Designing a minibinder against a Leptospira gluconate 2-dehydrogenase subunit 3 family protein

The surface covered by this binder was a stretch of helices and loops on a Leptospira protein of the gluconate 2-dehydrogenase subunit 3 family. Every structure and outcome here came from computation, and none from an assay.

The target sequence: MENRTYRFSRKTFLRFGLVGTAALFLGGTVCIFKSSSRFIPKSLFFSDDELNTMAALAEAILPEGKNVPTYKQAEVLERLDEEFYFVDPFLSEDFKSLILVIEYLPIFQGKFSRFSRMPLDSRRSFLNSLADTNSDLIRAVWANLRMPIYLVYYGHPSTFHMISYEGPFGNPPEKLSESRIYYKKMIGGTDVG

The 63-residue starting binder: DLREELRRLRFYDPHGFFSQAYKYFLDDDDDDLFFFFDPFPFADDEEIPKLIKKFFDYFSYNR

Computed backbone of the complex, before any changes:
């Protein structure tokens, strides 16, 4: 039964995402840029470029301040990779399409740079301009990119004080769950750093 | 394979709550919803943490 949809079905959203992704691939390597200098952790699901875009997003939207962990200290990129490694592939691939859209959207709107290459103030201004867009697709892309970053950030114990969150069930378990052990085994088997 | 089996188990893992958050926003009987739907696209810095805490409390206490 259909309820609470805001004019976008999952199938309609996937169709728009596929069209945008196809247009970028068909355009070839029109905007080939060198990688940024950001530290990019090892990953099993996301590429280095996808992590770099997510880092640029995290820098622009997460709070700053004394006693406020950075996205690095909250392990946002590492945790996003772990979480999406276990997400249903049908949905996790759609998220990768959203990353690609936000990275190149500034160029298609006449900017001189990919999102991740823009200065921080420019990234923040660009993201704020998305709030004023008339495009339901762009608004949906922004909302769906934003929430996973917030969930991972505020789900890290170092940030609990910021939202007065007591954590799940009080004290954390002494042992990692099986999925976390498995992920650490898979990522650590290639860790040569 | 083992990855697929572990996906289901993360639903009950407090440190794997992201998959649970994903399922919270998507009704299994309604495939017309986005992965993470944010009904407040203009929520300011003050509102977003409150929305996140409300969600975490929901899943942390099996509601």
């Amino acid at each position: 039964m259909e309820n609470r949809t805001y004019r976008f079905s999952r199938k309609t959203f996937l169709r728009f995402g596929l069209v945008g992704t196809a247009a970028l691939f068909l355009g070839g390597t029109v905007c080939i840029f060198k990688s940024s200098s950001r530290f990019i952790p090892k990953s099993l699901f996301f590429s280095d470029d996808e992590l770099n875009t997510m880092a640029a997003l995290a820098e622009a939207i997460l709070p700053e301040g004394k006693n406020v962990p950075t996205y690095k200290q909250a392990e946002v990129l590492e945790r996003l990779d772990e979480e999406f490694y276990f997400v249903d592939p049908f949905l996790s691939e759609d998220f990768k399409s959203l990353i690609l859209v936000i990275e190149y959207l500034p160029i298609f709107q006449g900017k001189f740079s990919r999102f991740s290459r823009m200065p921080l103030d420019s990234r923040r201004s660009f993201l704020n301009s998305l709030a004023d867009t008339n495009s339901d697709l762009i608004r949906a892309v922004w909302a769906n990119l934003r929430m996973p970053i917030y969930l991972v950030y505020y789900g890290h114990p170092s940030t609990f004080h910021m939202i007065s969150y007591e954590g799940p069930f009080g004290n954390p378990p002494e042992k990692l769950s099986e999925s976390r052990i498995y992920y650490k085994k898979m990522i650590g088997g290639t860790d040569v750093g | 394979d083992l990855r697929e089996e572990l996906r289901r188990l993360r639903f009950y893992d407090p440190h794997g709550f992201f998959s649970q958050a994903y399922k919270y926003f998507l009704d299994d009987d309604d495939d017309d919803l986005f992965f993470f739907f944010d009904p407040f696209p203009f929520a300011d810095d003050e509102e977003i943490p409150k929305l996140i805490k409300k969600f975490f409390d929901y899943f942390s206490y099996n509601r």

Each trial edited the best design so far, the incumbent. Edited residues belong to the binder, and the partners they touch belong to the target.

1. Swapped into the starting design, aspartate in place of Leu9 and glutamate in place of Asp32 left predicted binding about the same. The start had no reliable docked position. In the variant, Asp9 found no lasting partner and Glu32 only grazed the target's Arg7 and Phe8.

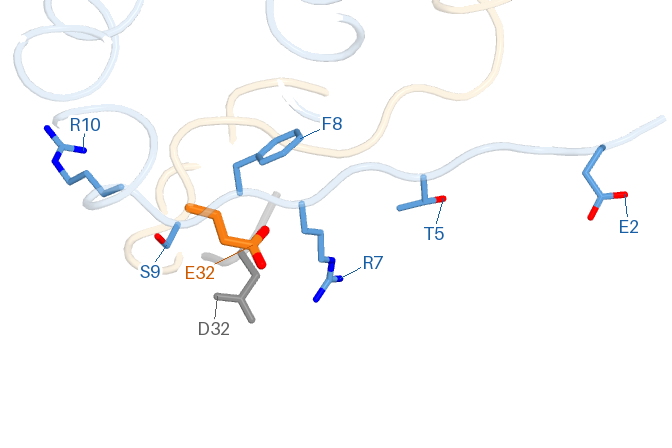
Glutamate in place of Asp32 near target Arg7 and Phe8, with the old side chain gray, the new one orange and target residues blue. Only one of the repeated predictions is pictured each time, with dashes for its possible hydrogen bonds; some don't hold up in repeat predictions, and the text doesn't count them.

2. With leucine in place of Phe18 and methionine in place of Pro41, predicted affinity increased. The binder now settled into a defined position. Leu18, in its second helix, lay against Glu83, Phe84, Val87 and Pro148, with a backbone hydrogen bond to Glu83. Met41, in the third, rested on Arg139 and Ala140. Either flexible, nonpolar side chain may have helped, and the pair became the incumbent.

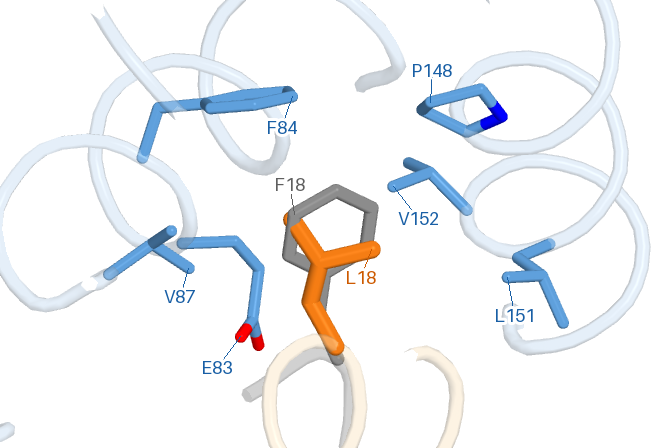
Leucine in place of Phe18, among target Glu83, Phe84, Val87 and Pro148.

3. Next came histidine in place of Leu18 and lysine in place of Tyr22, and the predicted outcome was a decline. The variant could not be placed reliably. Leu18 had occupied a largely greasy patch and Tyr22 had leaned on Leu91, so polar replacements probably suited this surface poorly.

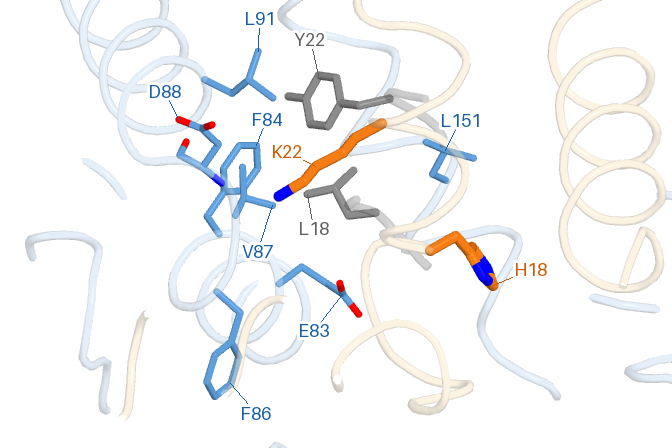
Histidine in place of Leu18 and lysine in place of Tyr22, laid onto the earlier pose near target Phe84, Val87 and Leu91.

4. The mutant with valine in place of both Leu2 and Ile52 was predicted to be affinity-neutral. Val2 still touched Tyr182. In the fourth helix, Val52 kept Leu151 and Tyr154 but lost Tyr150. Slightly smaller nonpolar groups apparently sufficed, but the incumbent stayed.

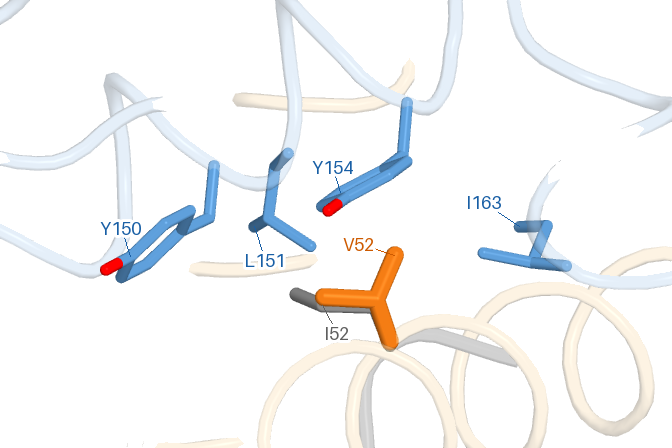
Valine in place of Ile52, beside target Tyr150, Leu151 and Tyr154.

5. Applied together, aspartate in place of Phe35 and valine in place of Phe37 were predicted to be neutral for binding. Neither residue at loop position 35 held a steady contact, and valine met Met147 as phenylalanine had. Neither edit was kept.

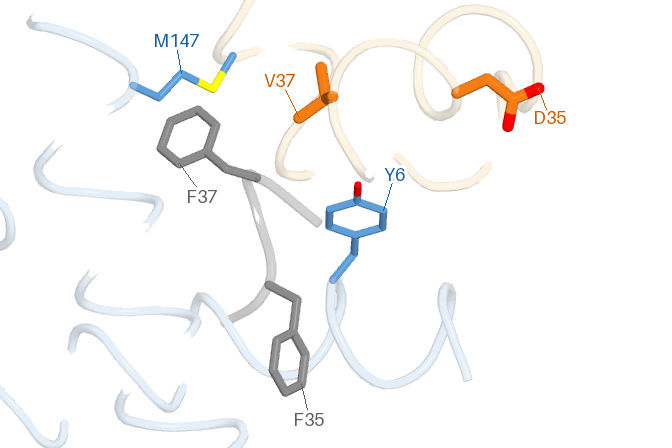
Aspartate in place of Phe35 and valine in place of Phe37, with the old binder laid onto the new pose, near target Tyr6 and Met147.

6. Introduced at once, leucine in place of Pro14, glutamate in place of His15 and tyrosine in place of Ile48 impaired predicted binding. Pro14 had brushed Pro173, His15 had touched Arg180 and made a backbone hydrogen bond to Arg79, and Ile48 had rested on Tyr150. The variant had no dependable placement, and the cause could not be singled out.

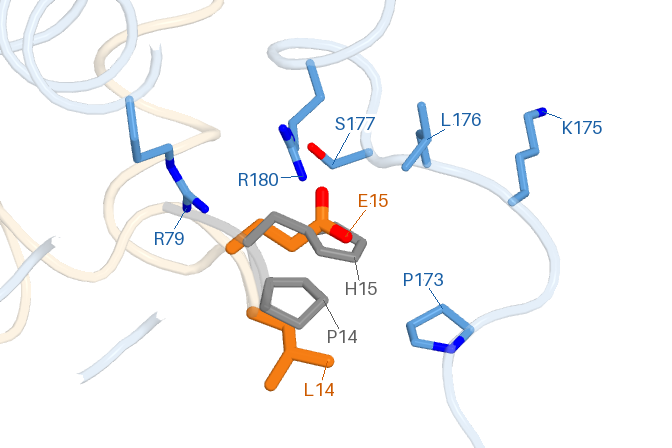
Glutamate in place of His15 and leucine in place of Pro14, near target Arg79, Pro173 and Arg180.

7. With glutamate in place of Met41 and aspartate in place of Ser60, predicted affinity held. The binder shifted, and Glu41 traded packing on Arg139 and Ala140 for a salt bridge to the target's Arg4. Asp60 kept serine's contact with Pro168, reached Phe169 and hydrogen-bonded to Tyr165. Gains may have offset losses, and the incumbent remained.

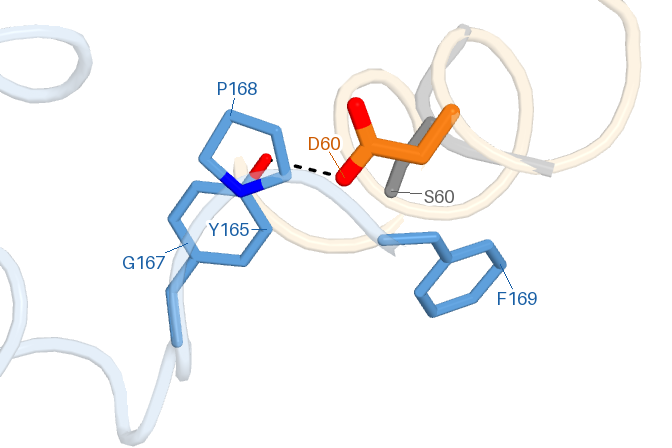
Aspartate in place of Ser60, beside target Tyr165, Pro168 and Phe169.

8. The binder then received phenylalanine in place of Leu6 and isoleucine in place of Leu18, with no appreciable change in predicted binding. Phe6 kept leucine's partners, Phe86, Glu178, Ser179 and Tyr182. Ile18 exchanged Val87 for Val152 and lost its backbone bond to Glu83, while the binder's Phe17 gained one. The patch seemed to accept either isomer; Leu18 stayed.

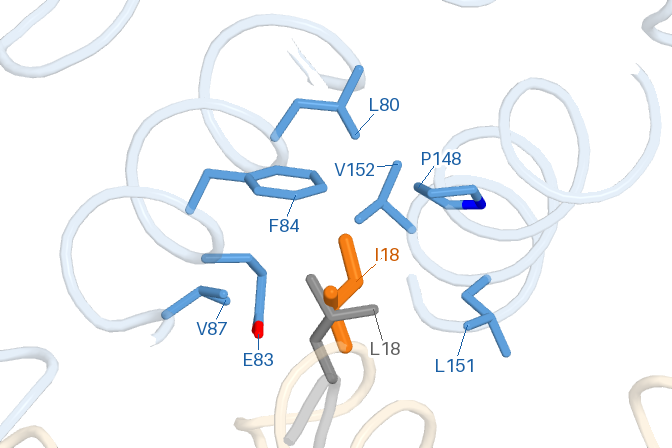
Isoleucine in place of Leu18, among target Glu83, Phe84, Pro148 and Val152.

9. For leucine in place of Asp31 and proline in place of Ser60, the prediction was again neutral. Leu31 lost a backbone hydrogen bond to the target's Arg10, and Pro60 only skimmed Pro168 and Phe169. These loop contacts seemed dispensable, and the incumbent stood.

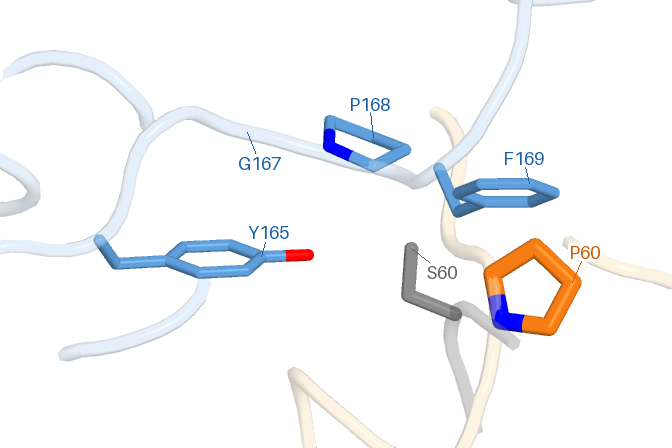
Proline in place of Ser60, near target Pro168 and Phe169.

10. Applied to the incumbent, valine in place of Phe37 and glutamate in place of Asp45 were predicted to benefit binding. Val37 lay on Ala143 and Asn144, whereas phenylalanine had touched Met147. Asp45 had grazed Arg146, and Glu45 had no steady partner. Elsewhere, the binder's Phe17 gained contact with Arg79 and a backbone bond to Glu83. Val37 had brought no gain alongside Asp35 in trial 5, so it could not take sole credit. Both edits were carried forward.

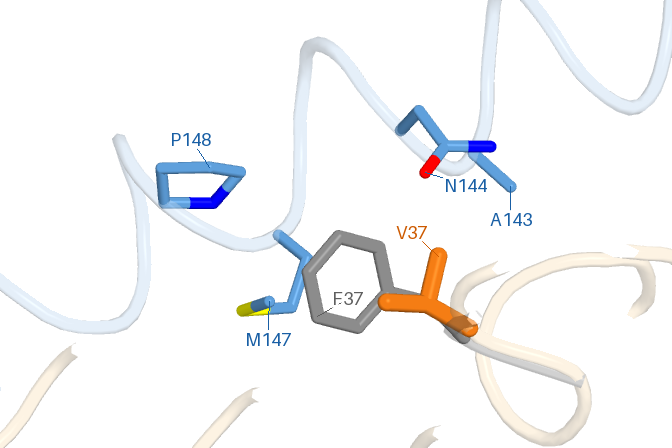
Valine in place of Phe37, beside target Ala143, Asn144 and Met147.

11. Swapped into this new incumbent, serine in place of Arg3 and arginine in place of Leu18 sharply impaired predicted binding. No reliable docking remained. Arg3 had hydrogen-bonded to the backbone of Tyr85 and packed against that residue and Tyr182. Serine was probably too short for this, while Arg18 would bring charge into the greasy patch.

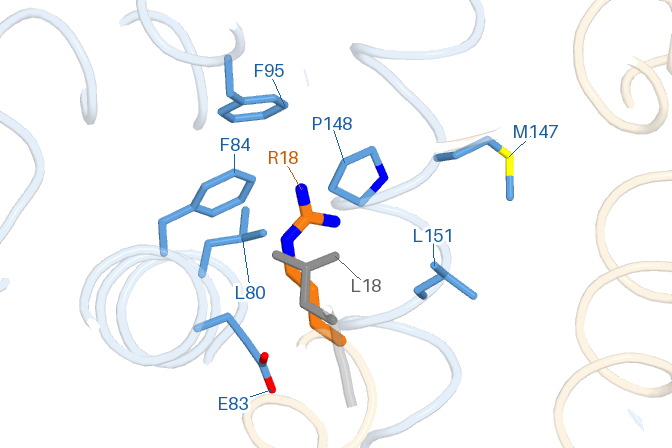
Arginine in place of Leu18, near target Glu83, Phe84 and Pro148.

12. With aspartate in place of Phe35 and leucine in place of Phe42, predicted affinity decreased. In this incumbent Phe35 touched Asp136 and Ala140; aspartate held neither. Leu42 only grazed Arg139, where phenylalanine had packed, and the binder shifted. Asp35 had been tolerated in trial 5, so the cost may have come from Leu42 or from the loop's new contacts being lost.

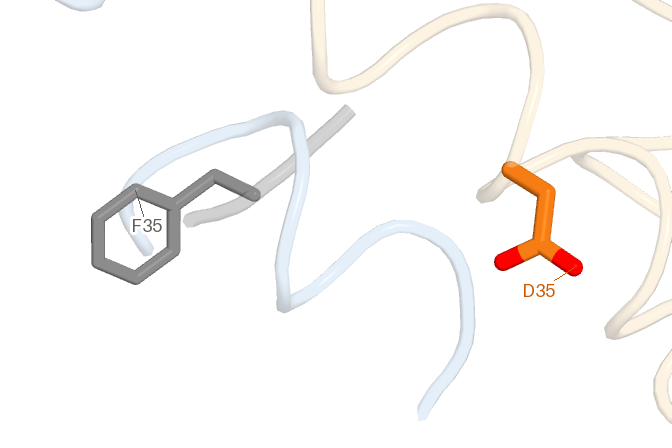
Aspartate in place of Phe35, with the old binder laid onto the new pose and no target residue close enough to draw.

13. Then came asparagine in place of Leu18 and leucine in place of Phe40, and the predicted result was a decline. The binder moved, and Asn18 left the Phe84 patch, merely brushing Tyr165. Leu40 kept Met147 and a backbone bond to Arg146, swapping Ala143 for Tyr150. Polarity at position 18 was the likelier cause.

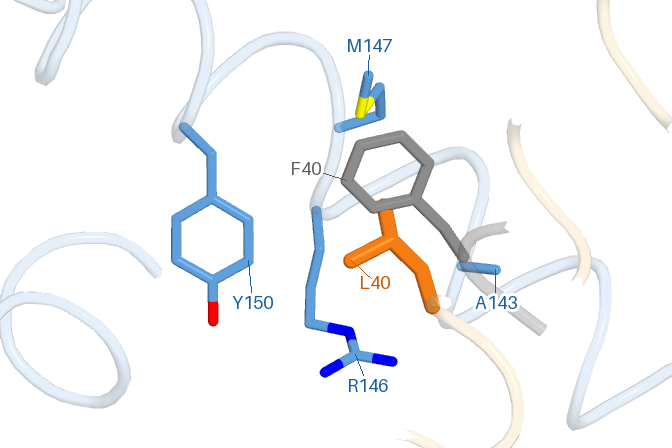
Leucine in place of Phe40, near target Ala143, Arg146, Met147 and Tyr150.

14. The mutant with valine in place of Asp13 and tyrosine in place of Phe17 was predicted to be affinity-reducing. Valine could not make aspartate's hydrogen bonds to Ser177 and Ser179. Tyr17 retained Arg79, Leu151 and the backbone bond to Glu83, but lost packing on Glu83 and Val152. Either loss could have shifted the binder, as the model showed it moving.

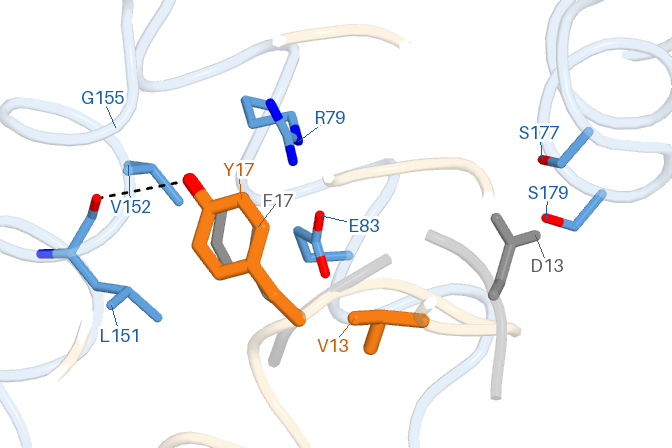
Tyrosine in place of Phe17 and valine in place of Asp13, near target Glu83, Val152, Ser177 and Ser179.

15. Applied together, tyrosine in place of Arg3, glutamate in place of Leu9 and glutamine in place of His15 were predicted to benefit binding greatly. Tyr3 preserved arginine's contacts and added Phe86. Gln15 kept histidine's, reached Pro173 and Ser177, and hydrogen-bonded to the backbone of Lys175 and Ser177, a natural role for an amide. Previously idle, position 9 now put a like charge near Glu178, which hardly explained a gain. All three edits were kept, their shares unresolved.

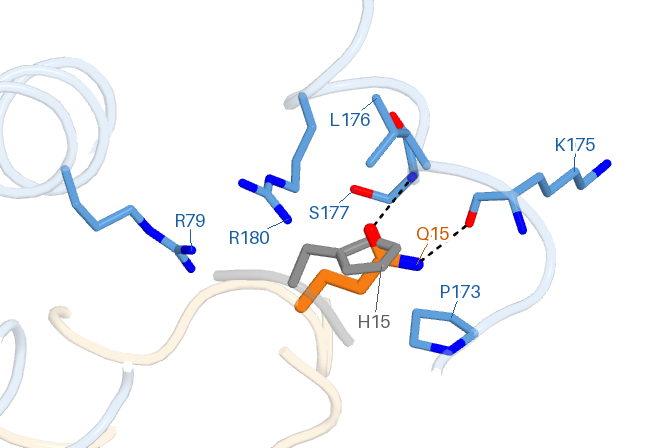
Glutamine in place of His15, beside target Pro173, Lys175, Leu176, Ser177 and Arg180.

That design was the best overall, combining the edits of trials 2, 10 and 15, with a confidently modelled interface and far better predicted binding than the start.

The final sequence: DLYEELRRERFYDPQGFLSQAYKYFLDDDDDDLFFFVDPFMFADEEEIPKLIKKFFDYFSYNR

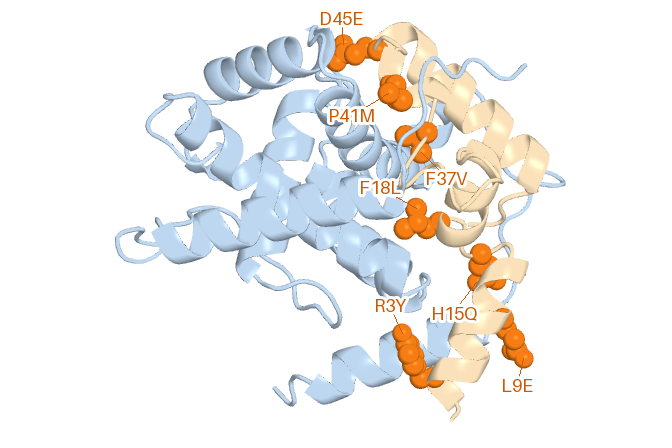
The final complex, with the target pale blue, the binder pale orange and side chains that differ from the start as orange spheres.

So what did this target want? The predictions favored a branched nonpolar residue at binder position 18, against the target's Phe84, Val87 and Pro148, with Phe17 and Tyr22 nearby. They favored hydrogen-bonding side chains, Asp13 and Gln15, facing target residues 175 to 179, and a large one such as Tyr3 against Tyr85 and Phe86. The best model also laid the binder's Val37, Phe40, Met41 and Phe42 along target residues 139 to 147, and Ile48, Ile52 and Phe56 across the face bearing Tyr150, Leu151 and Tyr154. Binder positions 31 and 60 looked permissive. Although every edit was tested in company, the predictions argued against losing the hydrogen bonds at 13, shrinking position 3 and, most consistently, placing a polar or charged residue at 18.